Swaps in a nanobody against a site-specific integrase

The target was a site-specific integrase from Alphaproteobacteria: MAGRQAKILTSGELRRLLAHTRRSPTPERDRVIVLLSVRAGLRACEIAGLDWSMVTDARGQVSNIIELRDAIAKKGSGRRIPIHPELSQALVKLAPKALRIGPVVRSLRGGGMRANSIVNWFSCAFHAIGADGCSSHSGRRTFVTAAAKAAHRAGASLRDVQLLAGHQSIETTQRYIDGDSRAQHRLVHTL

The starting nanobody, with residues numbered sequentially along each chain: EVQLVESGGGQVETGGSLRLSCQASGSTSSIQAMAWFRQRPGKEREFVATIRLRTGTTTYGSSVKGRFTISRDNAKSTVYLQMNSLKPEDTAVYYCYAITRRYSSWGQGTQVTVSS

Predicted structure:
């Protein structure tokens, strides 16, 4: 399955993908699609199902947390994801406060984009920028990998990465961690 | 679906007033908010004002706050934009916009020209 083999995005590929969104008919929306994947780790079906009520407070201000509901999450994996500043700015720009109603990501007809349309959007975008081997899963894999690598520096554990990713088993999260001989050497020398 | 028809555009002198109307038809009970946007010559479309139809809650763009007032008549499925103290920089095509949970619709626009 392409999802199990999807590449992690390089920094260059992410920059090209974001530049690609600026040339689309809907640049603000498409930027949010990318950032929901890369900065929040959402799957295509979760991006499609995301509602403004999950990312705004009672006054319609973009909140500091995504409240991803079980109903739209794969296998009921609803979760709370802190909103990265880059994603927050993109959400603010996407719609004025009073218009933050219903689906965050809307098609040109104004209804919510379907999950398969999100998948196809990524496929076309990656082809256009020459990022073969990338798919709608690549941004999420990039998010989880980066979170796993950064967890120690952030004072977080692998459990925190599991919770952000919505993994049912810690063993799924562990696949994002490799042994590092230099780190092992440093560890032993601190004992 | 919802169709939107704007009216009330025209030419007016600086300092004058103009009232735009936008009538919605079709599945109007599903509309949660209506808004005005404008596109000035050579510029991207920008937000002007919006109103939530259930509550009457309004929000304005900073360039028009204090001069423009959005209002509604839910019985007629119509929103209005009262534009006072008009300036040449208010010259634009003004677009009505309606949003539901399932879709959004744009009107075709009405020209407002403010002369010196």
């Amino acid at each position: 399955m392409a999802g199990r083999q999807a590449k992690i995005l390089t920094s260059g590929e992410l920059r090209r993908l974001l530049a690609h969104t600026r040339r689309s008919p809907t640049p603000e929306r498409d930027r949010v699609i990318v950032l929901l994947s890369v900065r929040a780790g959402l799957r295509a079906c979760e991006i499609a199902g995301l509602d403004w009520s999950m990312v705004t407070d009672a006054r319609g201000q973009v909140s500091n947390i995504i409240e991803l509901r079980d109903a739209i999450a794969k296998k009921g994996s609803g979760r709370r994801i802190p909103i990265h500043p880059e994603l927050s700015q993109a959400l603010v720009k996407l719609a004025p406060k009073a218009l933050r109603i219903g689906p965050v990501v809307r098609s040109l007809r104004g209804g919510g984009m379907r999950a398969n349309s999100i998948v196809n959007w990524f496929s076309c975008a990656f082809h256009a920028i020459g990022a073969d081997g990338c798919s709608s899963h690549s941004g999420r894999r990039t998010f989880v990998t980066a979170a796993a690598k950064a967890a120690h520096r952030a004072g977080a554990s692998l459990r925190d990465v599991q919770l952000l990713a919505g993994h049912q088993s810690i063993e799924t999260t562990q696949r994002y961690i490799d042994g590092d001989s230099r780190a092992q050497h440093r560890l032993v020398h601190t004992l | 679906e919802v169709q939107l028809v704007e009216s009330g555009g025209g030419q007016v002198e600086t300092g004058g007033s103009l009232r735009l109307s936008c009538q919605a038809s079709g599945s109007t009970s599903s509309i949660q908010a209506m808004a005005w946007f404008r596109q000035r010559p050579g510029k991207e479309r920008e937000f002007v004002a919006t109103i939530r139809l259930r509550t009457g809650t309004t929000t304005y763009g900073s360039s028009v706050k204090g001069r423009f007032t959005i209002s509604r008549d839910n019985a007629k499925s119509t929103v209005y934009l009262q534009m006072n103290s008009l300036k040449p920089e208010d010259t634009a095509v003004y677009y009505c916009y309606a949003i539901t949970r399932r879709y959004s619709s744009w009107g075709q626009g009405t020209q407002v020209t403010v002369s010196s």

All structures here were predicted, and every statement about binding was computed from those models rather than measured.

Step 1. The starting design, serving as the current lead, received two swaps: T to V at position 59 in CDR2 and R to V at position 101 in CDR3. T59 had only grazed target A98, while R101 had formed a salt bridge with target D51. Predicted binding was reduced, and the lead stayed as it was. V59 grazed the same alanine, and V101 made only faint contact with target I101, G102, P103 and R106. Valine has neither the charge nor the reach to pair with an aspartate, so the lost salt bridge was the likelier cause, although the swaps were not separated.

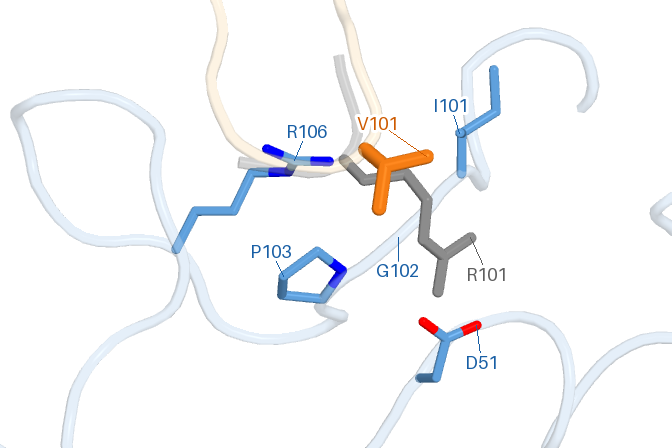
R to V at binder position 101 near target D51, I101, G102, P103 and R106, with the old side chain in gray, the new one in orange and target residues in blue. These views use one predicted model apiece and draw its polar contacts as dashes; some don't hold up in repeat predictions, and the text doesn't count them.

Step 2. The swap was Y to N at position 103 in CDR3, where the tyrosine had brushed target R106, R109, G110 and G111. It was predicted to be tolerated, with no clear gain, and was not kept. N103 hydrogen-bonded through its backbone to target R106 and also bonded to the backbone of target G111. Binder S104 gained a backbone bond with target G110, and binder I99 packed on target L99 and I101, but binder R102 lost its backbone bond with target G111. The loop seemed to have exchanged one set of contacts for another of similar worth.

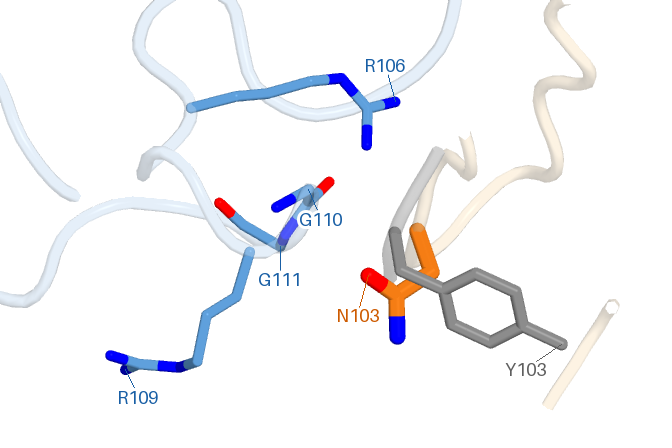
Y to N at binder position 103, with target R106, R109, G110 and G111.

Step 3. Four swaps went in together: R to K at position 52 and T to I at position 59 in CDR2, and T to P at position 100 and Y to K at position 103 in CDR3. R52 had hydrogen-bonded to the backbone of target A98 and packed on target I101, and the backbone of T100 had bonded to target R106. T59 and Y103 had made only light contacts. Predicted affinity fell sharply, and the set was dropped. The model could not place this variant reliably. Proline may have distorted the backbone that met target R106, and K103 would have brought positive charge near two target arginines, but no single swap could be blamed.

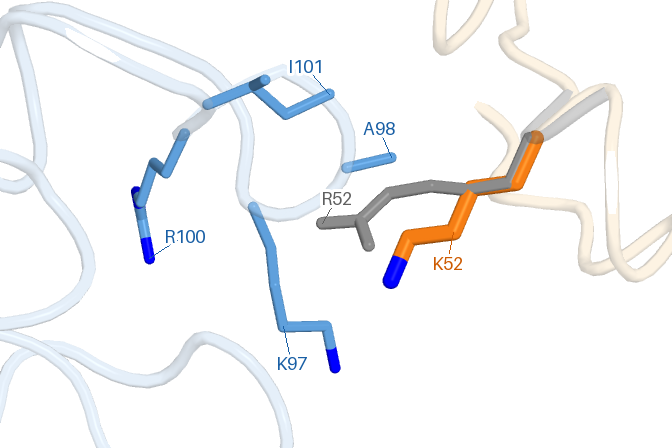
R to K at binder position 52, laid onto the earlier design's pose, with target K97, A98, R100 and I101.

Step 4. The CDR3 residue that packed on target R106 was swapped, I to Q at position 99. Predicted binding was essentially unchanged, so the lead kept its isoleucine. Q99 still packed on that arginine and added a hydrogen bond to the backbone of target L99, while binder S104 gained a backbone bond with target R109. These polar contacts may only have offset the cost of putting an amide in place of a hydrophobic side chain.

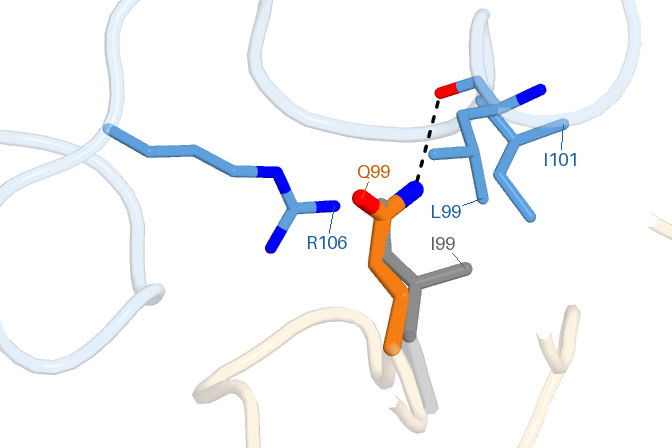
I to Q at binder position 99, with target L99, I101 and R106.

Step 5. This step paired T to I at position 50 in CDR2 with I to E at position 99 in CDR3. T50 had rested against target A98 and L99, and binder I99 against target R106. The pair was computed to be strongly unfavorable and was discarded. No dependable binding arrangement emerged. A glutamate near an arginine might look attractive, but it would also have sat beside the hydrophobic target L99 and I101, where charge is costly to bury. Crowding by the larger I50 was another possibility.

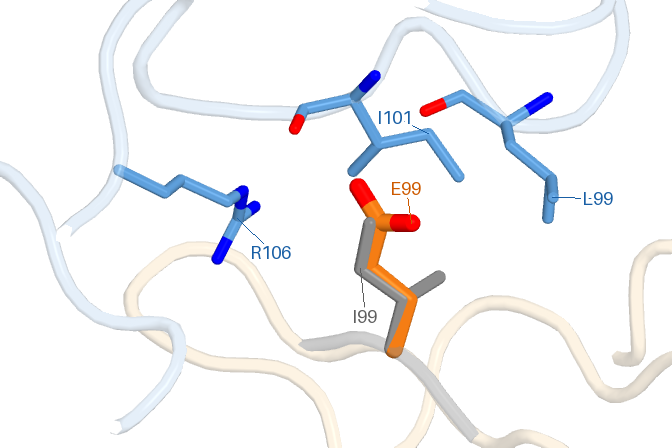
I to E at binder position 99, laid onto the earlier design's pose, with target L99, I101 and R106.

Step 6. In CDR1, the swap was A to I at position 33. The alanine had lightly touched target A98, L99 and I101. This was predicted to be severely damaging, and the lead was retained. The complex could no longer be modelled with confidence. Since the swap stood alone, it suggested that these target residues left little room for a large branched side chain. Sparse contact had not necessarily meant empty space.

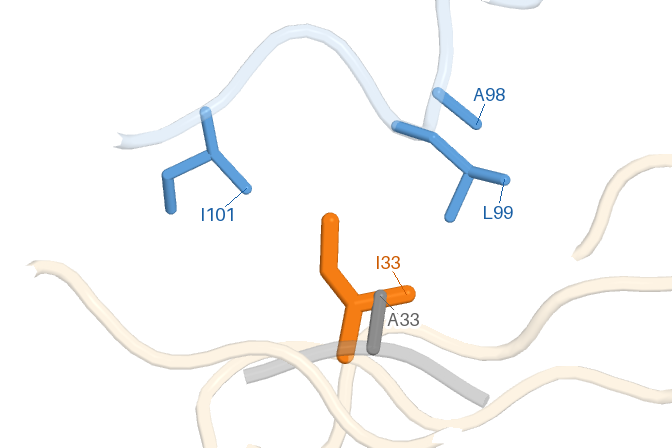
A to I at binder position 33, with target A98, L99 and I101.

Step 7. The swaps were T to I at position 59 and R to W at position 101, replacing the threonine that skimmed target A98 and the arginine that paired with target D51. Predicted binding was greatly reduced, and neither was kept. The variant's placement on the target was uncertain. As in step 1, the positive charge facing target D51 was gone, and the bulky indole may also have been hard to fit. Position 59 had again changed at the same time, so its share remained unknown.

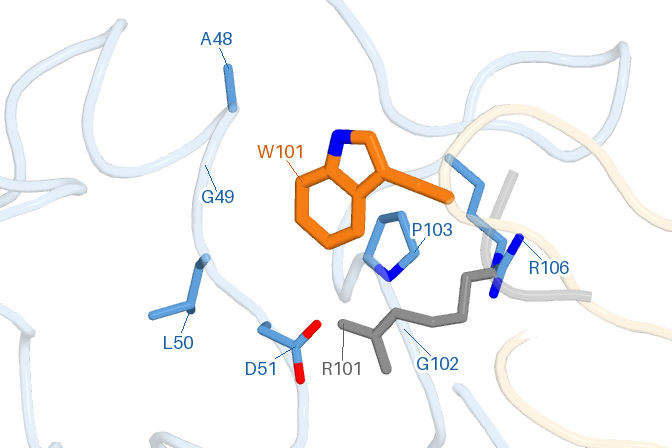
R to W at binder position 101, with target A48, G49, L50, D51, G102, P103 and R106.

Step 8. Two CDR3 swaps each removed a small group: I to V at position 99 and Y to F at position 103. The isoleucine had packed on target R106, and the tyrosine had lain loosely along target R106 and R109 to G111. Predicted affinity fell, and the lead stood. There was no trustworthy pose from which to read new contacts. Valine may have been too short to reach the arginine, though this pair alone could not show which swap mattered.

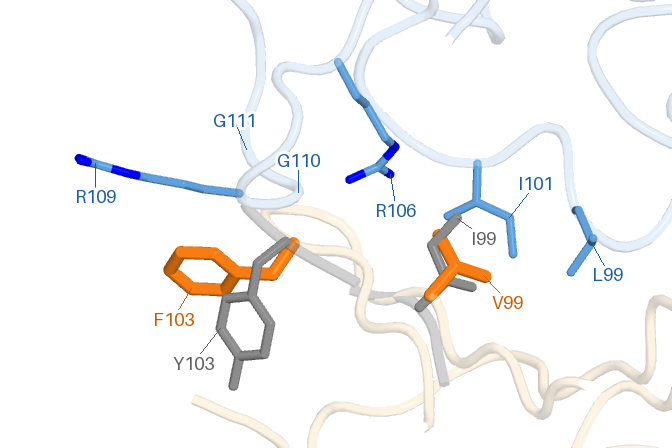
Y to F at binder position 103 and I to V at position 99, with target L99, I101, R106, R109, G110 and G111.

Step 9. The swap was Q to H at position 32 in CDR1, where the glutamine had packed on target I101. Predicted binding was improved, and this variant became the current lead. H32 packed on the same isoleucine, now joined by binder I99, while binder R52 lost its hydrogen bond to the backbone of target A98. A flat, fairly rigid imidazole plausibly covered the hydrophobic side chain better than a flexible amide had.

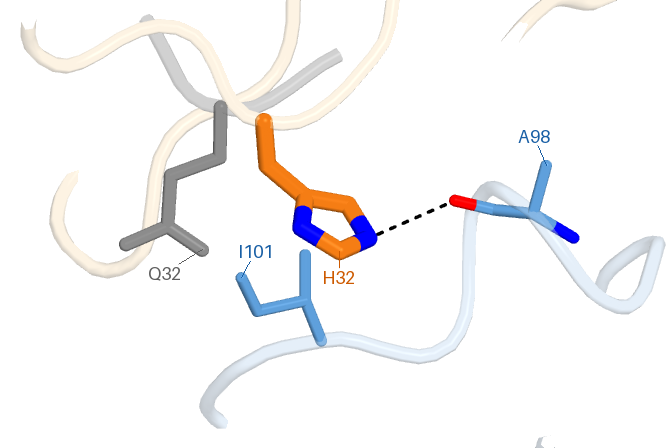
Q to H at binder position 32, with target A98 and I101.

Step 10. Y to F at position 103 was now tried alone, on the lead carrying H32. The tyrosine had made only glancing contact with target R106 and R109 to G111. The swap was computed to be neutral and was not carried forward. F103 brushed the same residues, and framework E44 of the binder came near the like-charged target E28. The hydroxyl appeared dispensable, which pointed to V99 as the likelier trouble in step 8, although the lead had since changed.

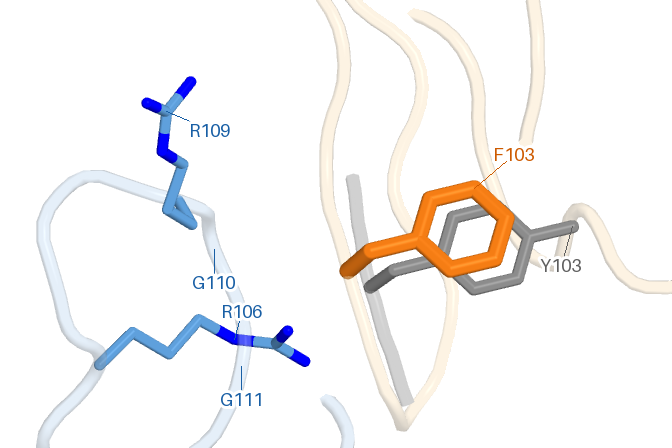
Y to F at binder position 103, with target R106, R109, G110 and G111.

Step 11. I to Q at position 99 was repeated on the current lead, in which the isoleucine packed on both target I101 and R106. The swap was computed to be unfavorable, and isoleucine stayed. Q99 packed on target L99 and R106, but lost the packing on target I101 and lacked the hydrogen bond seen in step 4. With H32 present, the isoleucine apparently had more to contribute, so a once neutral swap now carried a cost.

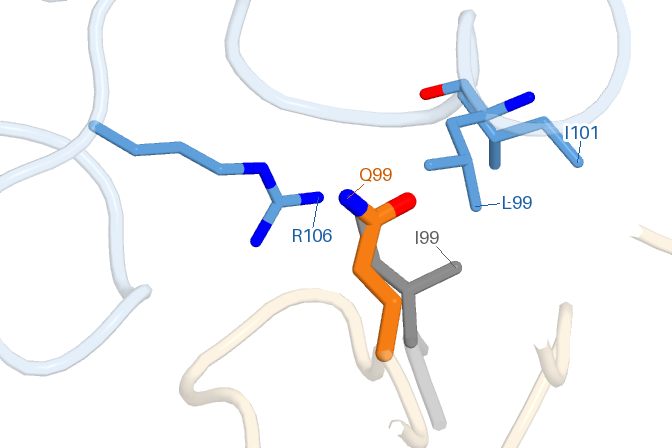
I to Q at binder position 99, with target L99, I101 and R106.

Step 12. R to H at position 52 in CDR2 was combined with S to T at position 104 in CDR3. R52 had packed on target A98, and S104 had scarcely reached target R109 and G110. Predicted affinity rose, and both swaps entered the lead. H52 only grazed target A98, whereas T104 packed on target R106 and G110. Binder A33 also settled against target A98, and binder I99 against target L99. Threonine's extra methyl group may have filled a small gap, or the shorter histidine may have let its neighbors approach. The two effects could not be told apart.

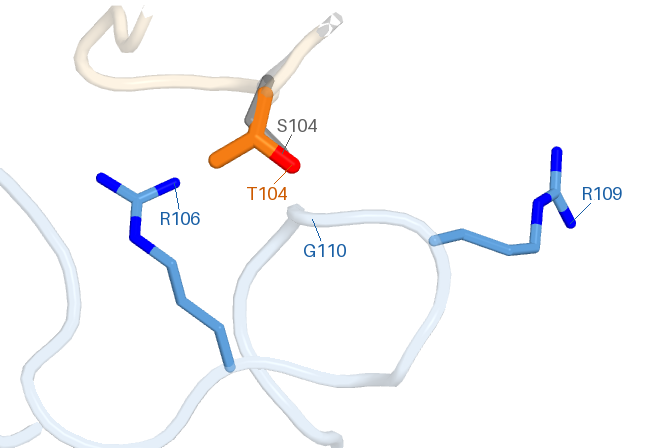
S to T at binder position 104, with target R106, R109 and G110.

Step 13. The swaps were A to G at position 35 in CDR1 and T to D at position 104 in CDR3. A35 had packed on target L99, and T104 on target R106 and G110. Together they were predicted to be highly damaging and were rejected. The model found no convincing fit to the target. Glycine removed a methyl group from beside the leucine, and aspartate replaced a packing side chain with a charged one. Either could have been responsible, and the nearby target arginines evidently did not rescue the variant.

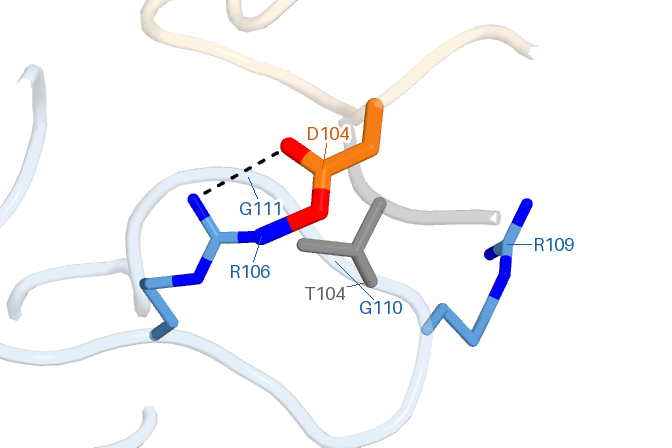
T to D at binder position 104, with target R106, R109, G110 and G111.

Step 14. This step made T to S at position 55 in CDR2 and three CDR3 swaps: T to S at position 100, R to S at position 102 and Y to F at position 103. T55 had no lasting target contact, and the backbone of T100 had bonded to target R106. R102 and Y103 had only skimmed target R106, G110 and G111. The set was predicted to be advantageous and became the current lead. S102 restored the backbone-to-backbone bond with target G111 and S100 kept the bond to target R106, while F103 still touched lightly and S55 made no steady contact. Binder H52 bonded to the backbone of target A98 and binder R101 packed on target G102. Against this, binder A33 and T50 lost packing on target A98, binder I99 lost it on target L99, and binder E44 neared target E28. Removing an arginine from beside an arginine-rich target loop may have helped, but no swap was isolated.

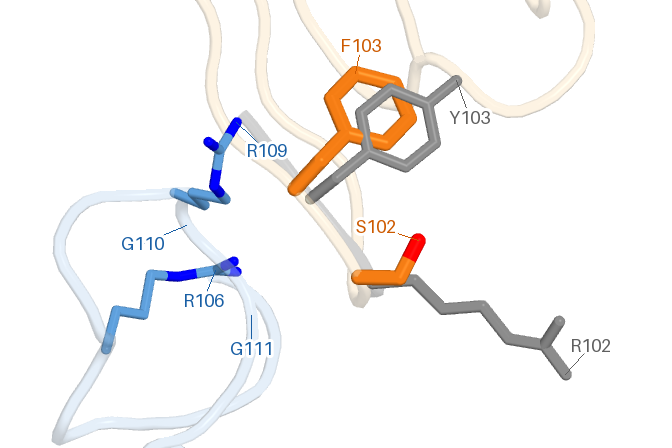
Y to F at binder position 103 and R to S at position 102, with target R106, R109, G110 and G111.

Step 15. The swap was S to G at position 100, where the serine's backbone had hydrogen-bonded to target R106. Predicted binding was reduced, so serine remained. G100 kept that bond, but binder T50 no longer packed on target L99, nor binder R101 on target G102. Glycine's flexibility may have loosened CDR3, weakening contacts away from the swap itself.

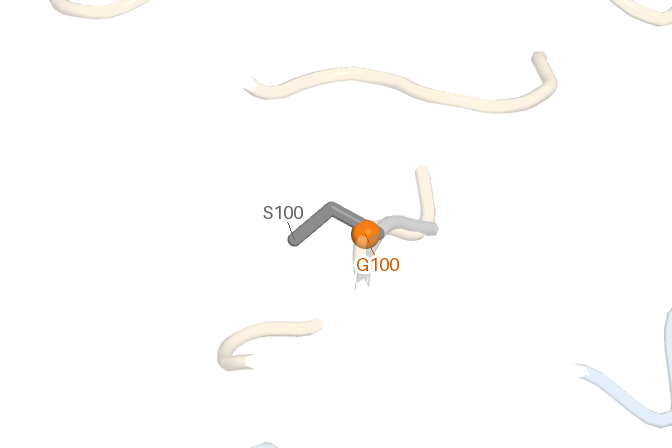
S to G at binder position 100, with no target residue close enough to be drawn.

Step 16. In CDR2, the swap was T to P at position 59, where the threonine by now packed on target A98. This was computed to be favorable, and proline joined the lead. P59 packed on the same alanine with no other change in contacts, so the contacts did not explain the gain. The compact ring may have steadied the local backbone, which the valine and isoleucine tried there earlier could not have done in the same way.

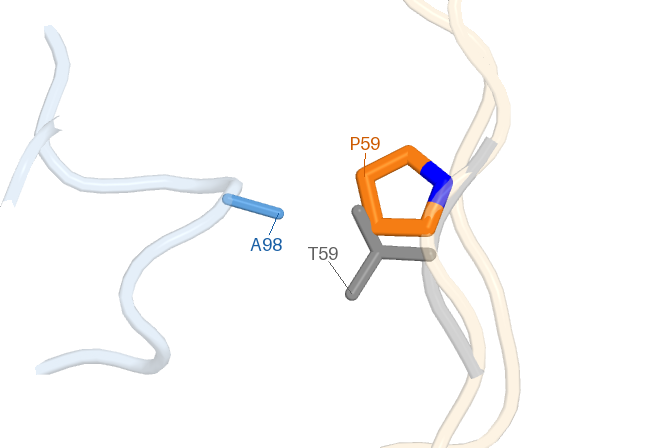
T to P at binder position 59, with target A98.

Step 17. At the base of CDR3, the swap was Y to D at position 97. The tyrosine had packed on target L99. Predicted affinity fell steeply, and the lead was left unchanged. No reliable complex was obtained. Replacing a broad aromatic ring with a short charged group probably removed one wall of the hydrophobic pocket around that leucine.

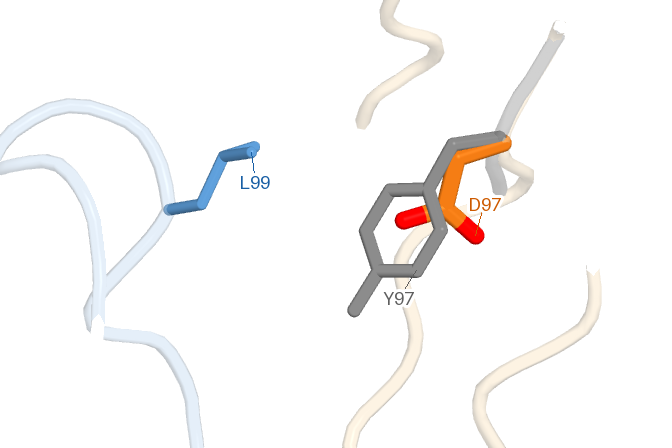
Y to D at binder position 97, laid onto the earlier design's pose, with target L99.

The best design overall was the lead from step 16, carrying H32, H52, S55, P59, S100, S102, F103 and T104. Its predicted binding was greatly improved over the start, and its interface was modelled with confidence.

Final sequence: EVQLVESGGGQVETGGSLRLSCQASGSTSSIHAMAWFRQRPGKEREFVATIHLRSGTTPYGSSVKGRFTISRDNAKSTVYLQMNSLKPEDTAVYYCYAISRSFTSWGQGTQVTVSS

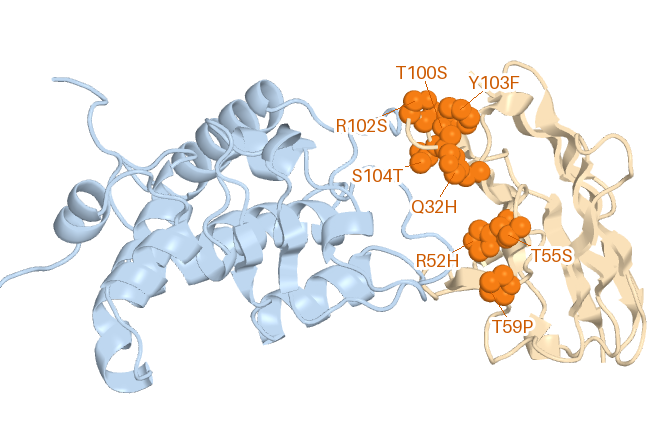
The whole final complex, with the target in pale blue, the binder in pale orange and side chains that differ from the start as orange spheres.

Against this site, made mostly of target loops, the predictions favored a snug, uncharged pocket for target L99. Binder A35, F37, F47, T50 and Y97 formed it, with the two framework phenylalanines also covering target P96. An aromatic ring at binder position 97 and a small residue at 33 were preferred to aspartate and isoleucine, respectively. Binder H32 and the hydrophobic I99 suited target I101, while the compact P59 and H52 met target A98.

Along CDR3, the predictions favored keeping binder R101 paired with target D51, although it was only ever replaced alongside position 59. Binder I99 and T104 packed on target R106, and the serines at 100 and 102 made backbone hydrogen bonds to target R106 and G111. Binder position 103 was permissive, accepting Y, F or N. The clearest things to avoid were bulk at binder position 33, aspartate at 97 and glycine at 100. Acidic residues at 99 or 104, isoleucine at 50, glycine at 35 and proline at 100 were also suspect, but were seen only in combination with other swaps.